# Mutating a minibinder against a bacterial N-acetyltransferase

The target was a bacterial UDP-2-acetamido-3-amino-2,3-dideoxy-D-glucuronate N-acetyltransferase.

Target sequence: MEDGVFCGPSMVFTNIYNPRAEIGKMDQVRPTLVKKGATLGANCTIVCGHTIGSYAFIGAGAVVTKDVPDYALMVGNPARQIGWMCTCGERLNAALQCVVCKRKYEKVNEGLCPLNT

Starting binder: GRREREMREFVERLERIGEESKDREYARRIVERVKKDEVYREYFFELYLTKVREGKSPEEATELLLRAAVRYAKKGLRGAAFYVNVGAEFLNQ

The predicted pose of the binder on its target:
Amino acid sequence: MEDGVFCGPSMVFTNIYNPRAEIGKMDQVRPTLVKKGATLGANCTIVCGHTIGSYAFIGAGAVVTKDVPDYALMVGNPARQIGWMCTCGERLNAALQCVVCKRKYEKVNEGLCPLNT
Amino acid sequence: GRREREMREFVERLERIGEESKDREYARRIVERVKKDEVYREYFFELYLTKVREGKSPEEATELLLRAAVRYAKKGLRGAAFYVNVGAEFLNQ
Repeated sequence: MEDGVFCGPSMVFTNIYNPRAEIGKMDQVRPTLVKKGATLGANCTIVCGHTIGSYAFIGAGAVVTKDVPDYALMVGNPARQIGWMCTCGERLNAALQCVVCKRKYEKVNEGLCPLNT
Repeated sequence: GRREREMREFVERLERIGEESKDREYARRIVERVKKDEVYREYFFELYLTKVREGKSPEEATELLLRAAVRYAKKGLRGAAFYVNVGAEFLNQ
């Protein structure tokens, strides 16, 4: 896990793609990368082999089964994106601007990148 | 579909329970935001579904969720801090 990651209580990482694997089948381990600033909500589950993007917010109880874009707000089982979250912890509006701190973002690939001035 | 119906029933239940709350003003603010803000509504509904799937009754799950939300709203939490603390309390009671 990278810097600034917050992990909620009772959250779980899985590290084996096939839990019935025999001893010695360590090649079935699929690493998970949690990028900086991500929040992992209480009781969430991160299925191995996926990247949790920078400043992504994983809702409490969510089950993540695919890569999560940078700044994405994810909920549910299976987790789905329901919005975007600013580095300050507030949500973005439809124009990709934080409604509180006014920081702006732009789409980059599947995620966001802050607009620096 | 079924999910939309269940969400409407959840919101209606939340509103009814909110009118009976000891902290009615805070409960009303939460209910109004759930009604107006789709992201807020989706977050609350997914928490609710998690507990119902574990065997809580819809009424009990709704009451516990609203109680947690009011508690942290009264403490002035917002944004990520609000979501994190409400989720943690509700799911780990």

Every structure and outcome described here was predicted by a model, and none was measured in an experiment.

## Candidate 1: L47F+G79N+N92Q

The starting binder was the first parent, the best design so far against which a candidate was judged. Its L47 rested against target A60, its G79 grazed target G89 and E90, and its N92 hydrogen-bonded to target N43.

Following these mutations, the binder was predicted to bind far more weakly, and the parent stayed. The candidate could not be placed reliably on the target, so no contacts were available to explain the loss.

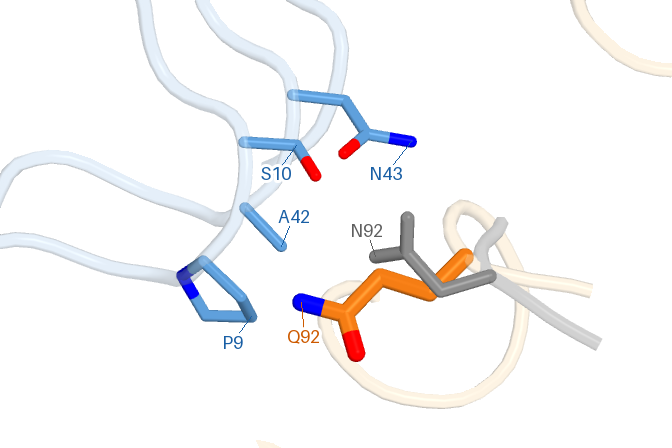
N92Q laid onto the parent's pose, with the old side chain gray, the new one orange, and target P9, S10, A42 and N43 blue. These views use one predicted model apiece and draw its polar contacts as dashes; the text follows the consensus of the predictions, so the two can differ.

## Candidate 2: E42L+N92H

Binder E42 formed a salt bridge with target R80 and leaned on target I82, while binder N92 hydrogen-bonded to target N43.

Where both mutations were made, predicted affinity fell steeply, and they were dropped. No dependable complex emerged. Leucine cannot form a salt bridge, which may have mattered, but its effect could not be separated from the histidine's.

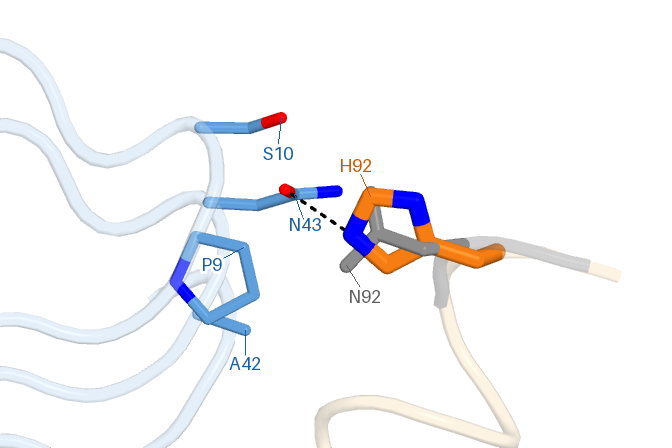
N92H beside target P9, S10, A42 and N43.

## Candidate 3: R53T+R78V

Binder R53 had no lasting contact with the target. Binder R78, in a loop, lay against target E90 and formed a salt bridge with it.

The computed binding call was a large loss, leaving the parent in place. The binding position became uncertain, and so did the cause. Removing two arginines changed the overall charge, and threonine is also less suited to a helix.

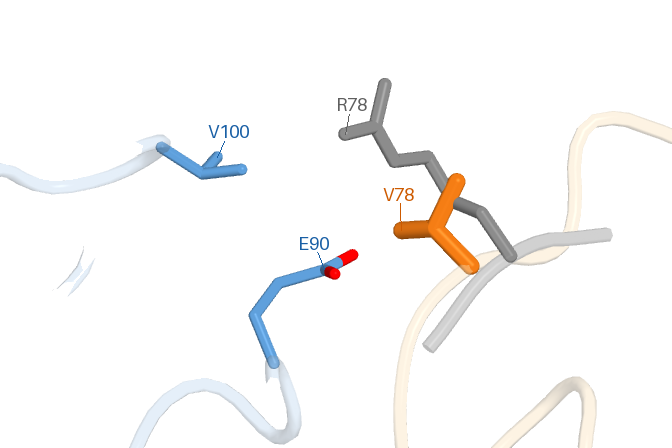
R78V with target E90 and V100.

## Candidate 4: V39W+A80I

Binder V39 touched target I82 and R91. Binder A80 sat against target F57 and G89, sharing a backbone hydrogen bond with the glycine.

The predicted effect was unfavorable for binding, and the pair was set aside. W39 additionally reached target F57 and L73, and I80 reached target T39 and M85, but binder Y83 lost its hydrogen bond to target R91. The extra bulk may have disturbed an already close fit.

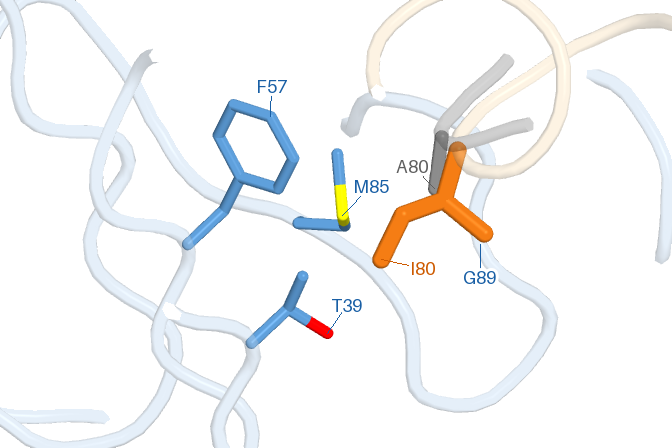
A80I among target T39, F57, M85 and G89.

## Candidate 5: D37S+V84F

Binder D37 made a salt bridge from a loop to target R91. Binder V84, on helix 5, met the aromatic rings of target F6 and F57.

Following D37S+V84F, the binder was expected to bind much more weakly, so the parent stood. With no trustworthy placement to inspect, the missing charge and crowding by phenylalanine both remained possible causes.

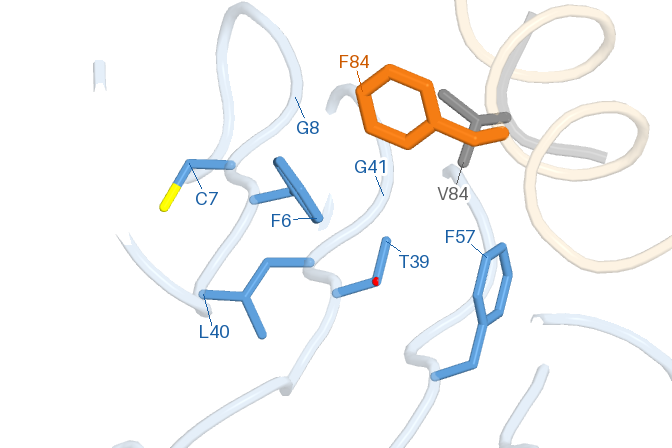
V84F near target F6, T39, L40 and F57.

## Candidate 6: Y40L+V84A

Binder Y40, on helix 3, only brushed target R91, while binder V84 contacted target F6 and F57.

With these mutations, modelled affinity climbed sharply, and the candidate became the parent. L40 still brushed target R91, and A84 retained only target F57. Binder A80 gained contact with target M85, and binder R33 no longer sat near the similarly charged target R91. Smaller side chains may have let the binder settle better, with less repulsion, though neither mutation was tested alone.

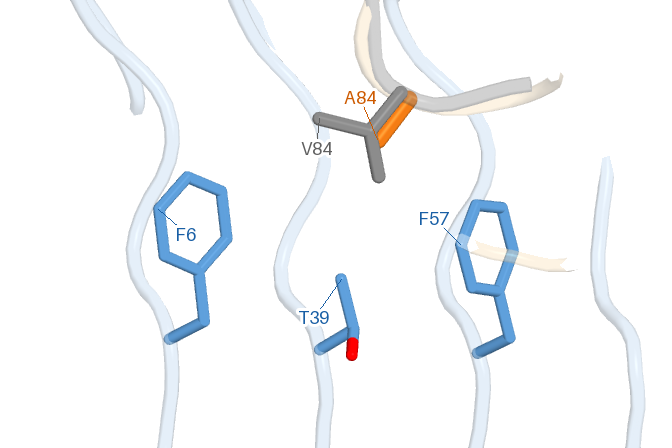
V84A with target F6, T39 and F57.

## Candidate 7: L40I+Y43N

In the new parent, L40 lightly touched target R91. Binder Y43 lay against target G59 and V75 and hydrogen-bonded to the backbone of target A60.

The predicted call was a heavy loss of binding, and neither mutation was kept. The model found no convincing arrangement for the complex. Asparagine probably lacked tyrosine's reach and broad surface, although isoleucine, branched near the backbone, could also have strained the helix.

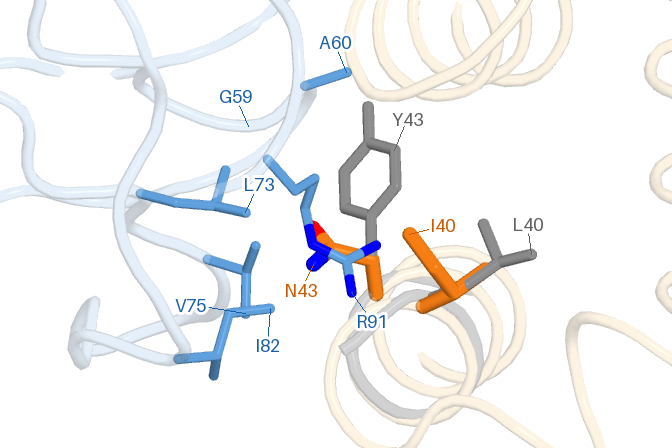
Y43N and L40I laid onto the parent's pose, with target G59, A60, V75 and R91.

## Candidate 8: R3Y+R78S+Y83L

Binder R3 sat near another positive charge, target R80, and binder R78 paired with target E90. Binder Y83 contacted target F57, M85 and R91, hydrogen-bonding to the last.

This combination was computed to be unfavorable for binding and was discarded. Y3 hydrogen-bonded to target R80, and both S78 and the backbone of binder G79 did so to target E90. L83, however, kept only target F57. Losing the tyrosine's other contacts plausibly outweighed the new bonds.

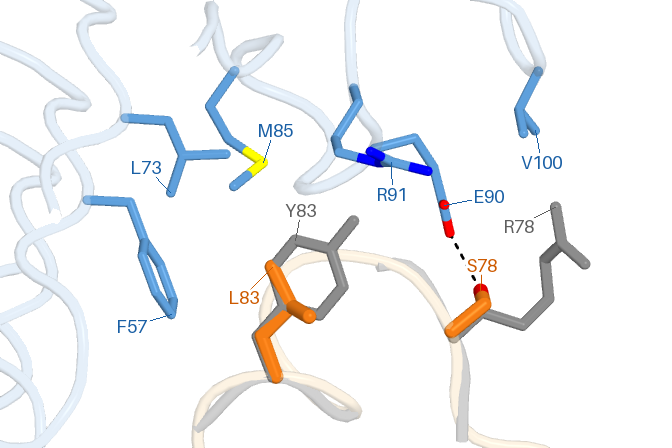
Y83L and R78S with target F57, M85, E90 and R91.

## Candidate 9: R3M+A84L+L91F

Binder R3 lay near target R80. On helix 5, binder A84 touched target F57, and binder L91 rested on target N43 and A60.

Following these mutations, predicted binding was far weaker, and the parent remained. M3 made no stable target contact, L84 added target F6 and T39, and F91 added target G61. Two larger side chains on one helix may have propped it out of position despite touching more of the target.

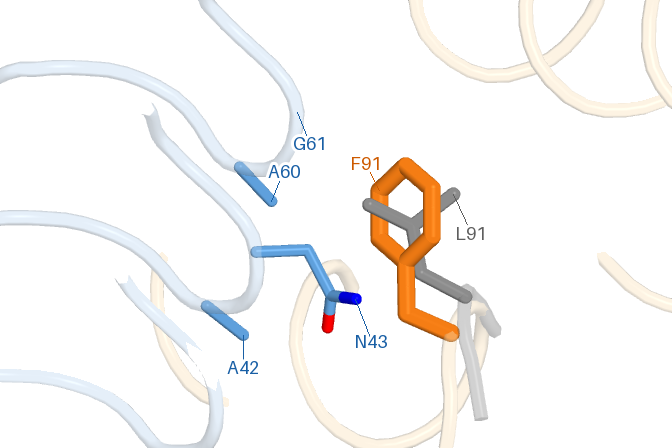
L91F beside target A42, N43, A60 and G61.

## Candidate 10: M7K+R78S

Binder M7 had no persistent target contact, while binder R78 held its salt bridge to target E90.

Where M7K+R78S was made, predicted affinity was roughly preserved, and the parent was retained. S78 and the backbone of binder G79 hydrogen-bonded to target E90, binder Y83 gained target L73, and K7 stayed out of contact. Hydrogen bonds apparently could substitute for the salt bridge, making R78S a less likely cause of candidate 8's loss.

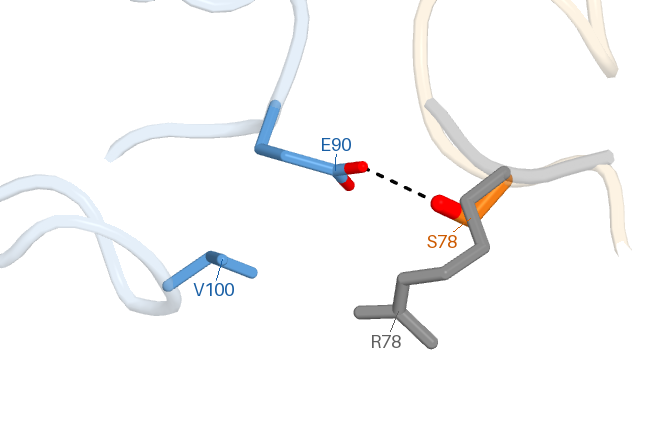
R78S with target E90 and V100.

## Candidate 11: Y43W+Y83R

Both binder tyrosines combined packing with a hydrogen bond: Y43 at target G59, A60 and V75, and Y83 at target F57, M85 and R91.

The modelled binding call was a large loss, and the parent carried on. No reliable complex was available to show why. Tryptophan may have been too bulky, and arginine would have brought a positive charge toward target R91.

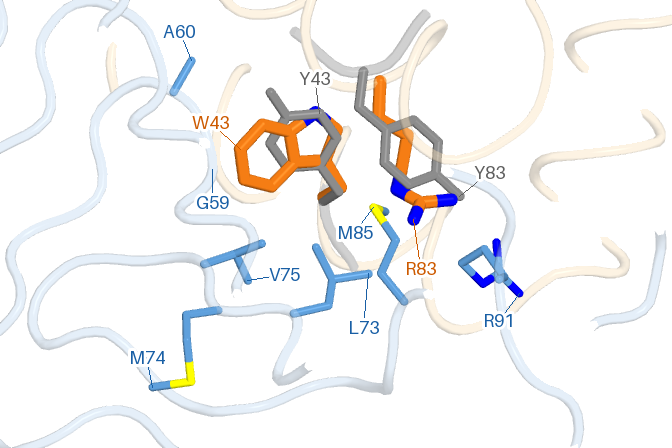
Y43W and Y83R laid onto the parent's pose, with target G59, A60, V75, M85 and R91.

## Candidate 12: L14M+V31A+T50V

Binder L14, V31 and T50 sat on helices 1, 2 and 3, respectively, and none consistently touched the target.

The predicted effect was favorable for binding, and all three mutations passed into the new parent. The replacements made no consistent target contacts either, so the interface did not explain the gain. Better packing or helix stability within the binder was one possibility.

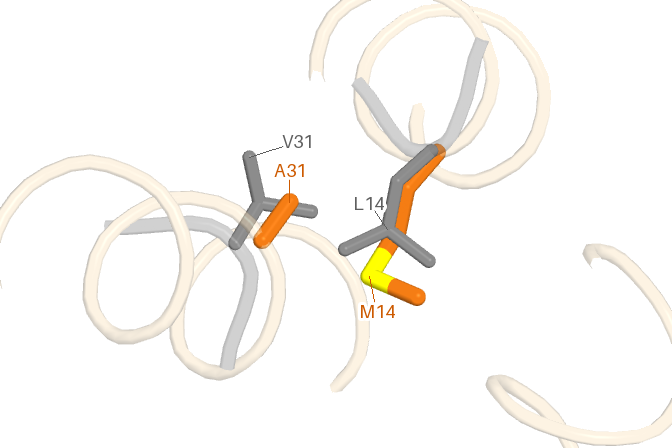
L14M and V31A, with no target residue close enough to be drawn.

## Candidate 13: E42K+A88G

Binder E42 paired with target R80 and touched target I82. Binder A88 skimmed target P9, A42 and A60.

Following E42K+A88G, the binder was predicted to bind more weakly, and the pair was dropped. K42 kept target I82 but lost the salt bridge, and binder E46 stopped packing against target R80. G88 skimmed only target A42 and A60. Reversing a charge beside an arginine probably hurt, and glycine may have loosened helix 5.

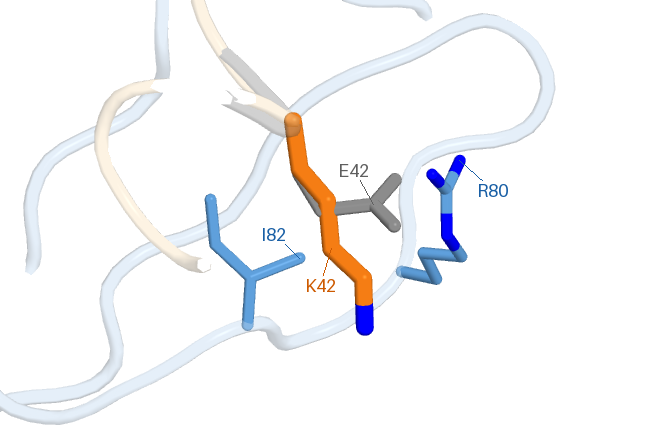
E42K with target R80 and I82.

## Candidate 14: G79R+A84I+L91F

Binder G79 grazed target G89 and E90, binder A84 met target F57, and binder L91 contacted target N43 and A60.

With these mutations, computed affinity dropped sharply, so the parent stayed. R79 pressed against target G89 and E90, I84 added target F6 and T39, and F91 added target G61. Meanwhile, binder R78 lost its packing and salt bridge with target E90, and binder A80 lost target M85. Added bulk seemed to displace existing interactions.

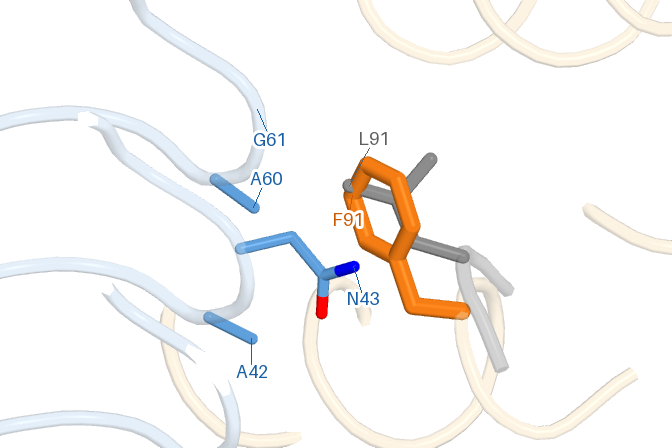
L91F among target A42, N43, A60 and G61.

## Candidate 15: L40Y+E42Q+E46A

Binder L40 brushed target R91. Binder E42 and E46 both formed salt bridges with target R80, and touched target I82 and G76, respectively.

The predicted binding call was a large loss, and the candidate was set aside. Q42 kept target I82 and hydrogen-bonded to target R80, while A46 touched target V75. Y40 brushed target R91, and binder R33 again came near that arginine. Losing both salt bridges while restoring a repulsion was a likely explanation.

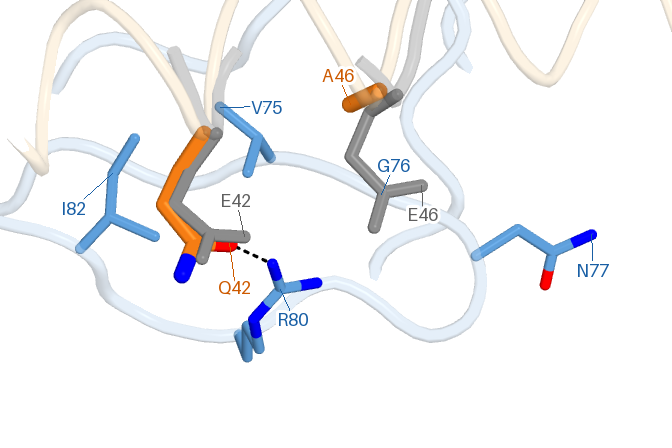
E46A and E42Q with target V75, G76, R80 and I82.

## Candidate 16: G1N+R3Y+R28E

Binder G1 and R28 made no regular target contact, and binder R3 remained near target R80.

The modelled effect was about neutral for binding, and the parent was kept. Y3 replaced the like-charge encounter with a hydrogen bond to target R80, while N1 and E28 found no steady partners. That exchange appeared to matter little. Together with candidate 10, this pointed toward Y83L as candidate 8's liability, without isolating it.

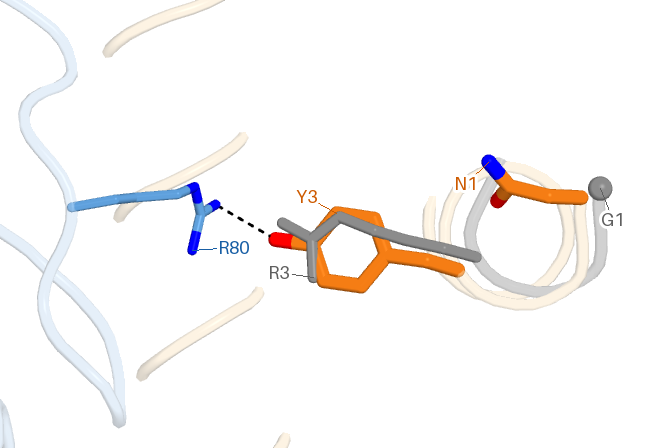
R3Y and G1N with target R80.

## The best design

Candidate 12 was the overall best, carrying L14M+V31A+Y40L+T50V+V84A. It was predicted to bind far better than the starting binder, with a confidently modelled interface.

Final binder: GRREREMREFVERMERIGEESKDREYARRIAERVKKDEVLREYFFELYLVKVREGKSPEEATELLLRAAVRYAKKGLRGAAFYANVGAEFLNQ

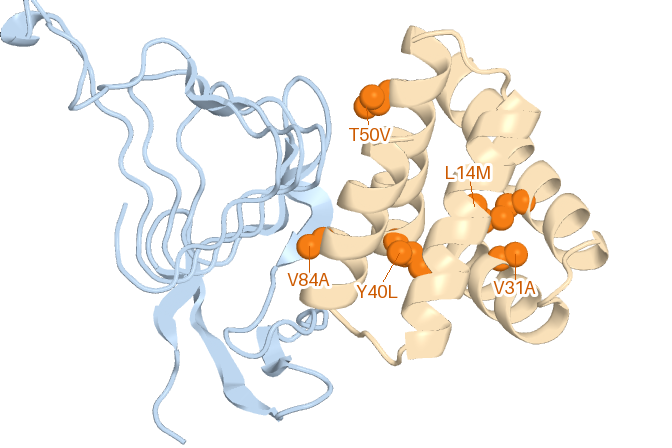
The final complex, with the target pale blue, the binder pale orange, and side chains that differ from the start as orange spheres.

## What this target wants from a binder

Mutations always came in groups, so preferences at single positions are inferences. The predictions favored tyrosines at binder positions 43 and 83, each supplying a ring for packing and a hydrogen bond. Y43 covered target G59 and V75 and bonded to the backbone of target A60. Y83 met target F57, L73 and M85 and bonded to target R91.

Around them, the predictions favored acidic side chains facing the target's arginines: binder E42 and E46 at target R80, and binder D37 at target R91. Binder position 78 appeared to need a polar partner for target E90, with either arginine or serine serving.

Elsewhere, modest size fared best: alanine at binder positions 80 and 84 beside target F57, valine at 39, and leucine at 40, 47 and 91. The predictions disfavored designs that replaced either interface tyrosine, removed those acidic charges, or enlarged these closely fitted side chains, even when the extra bulk touched more of the target.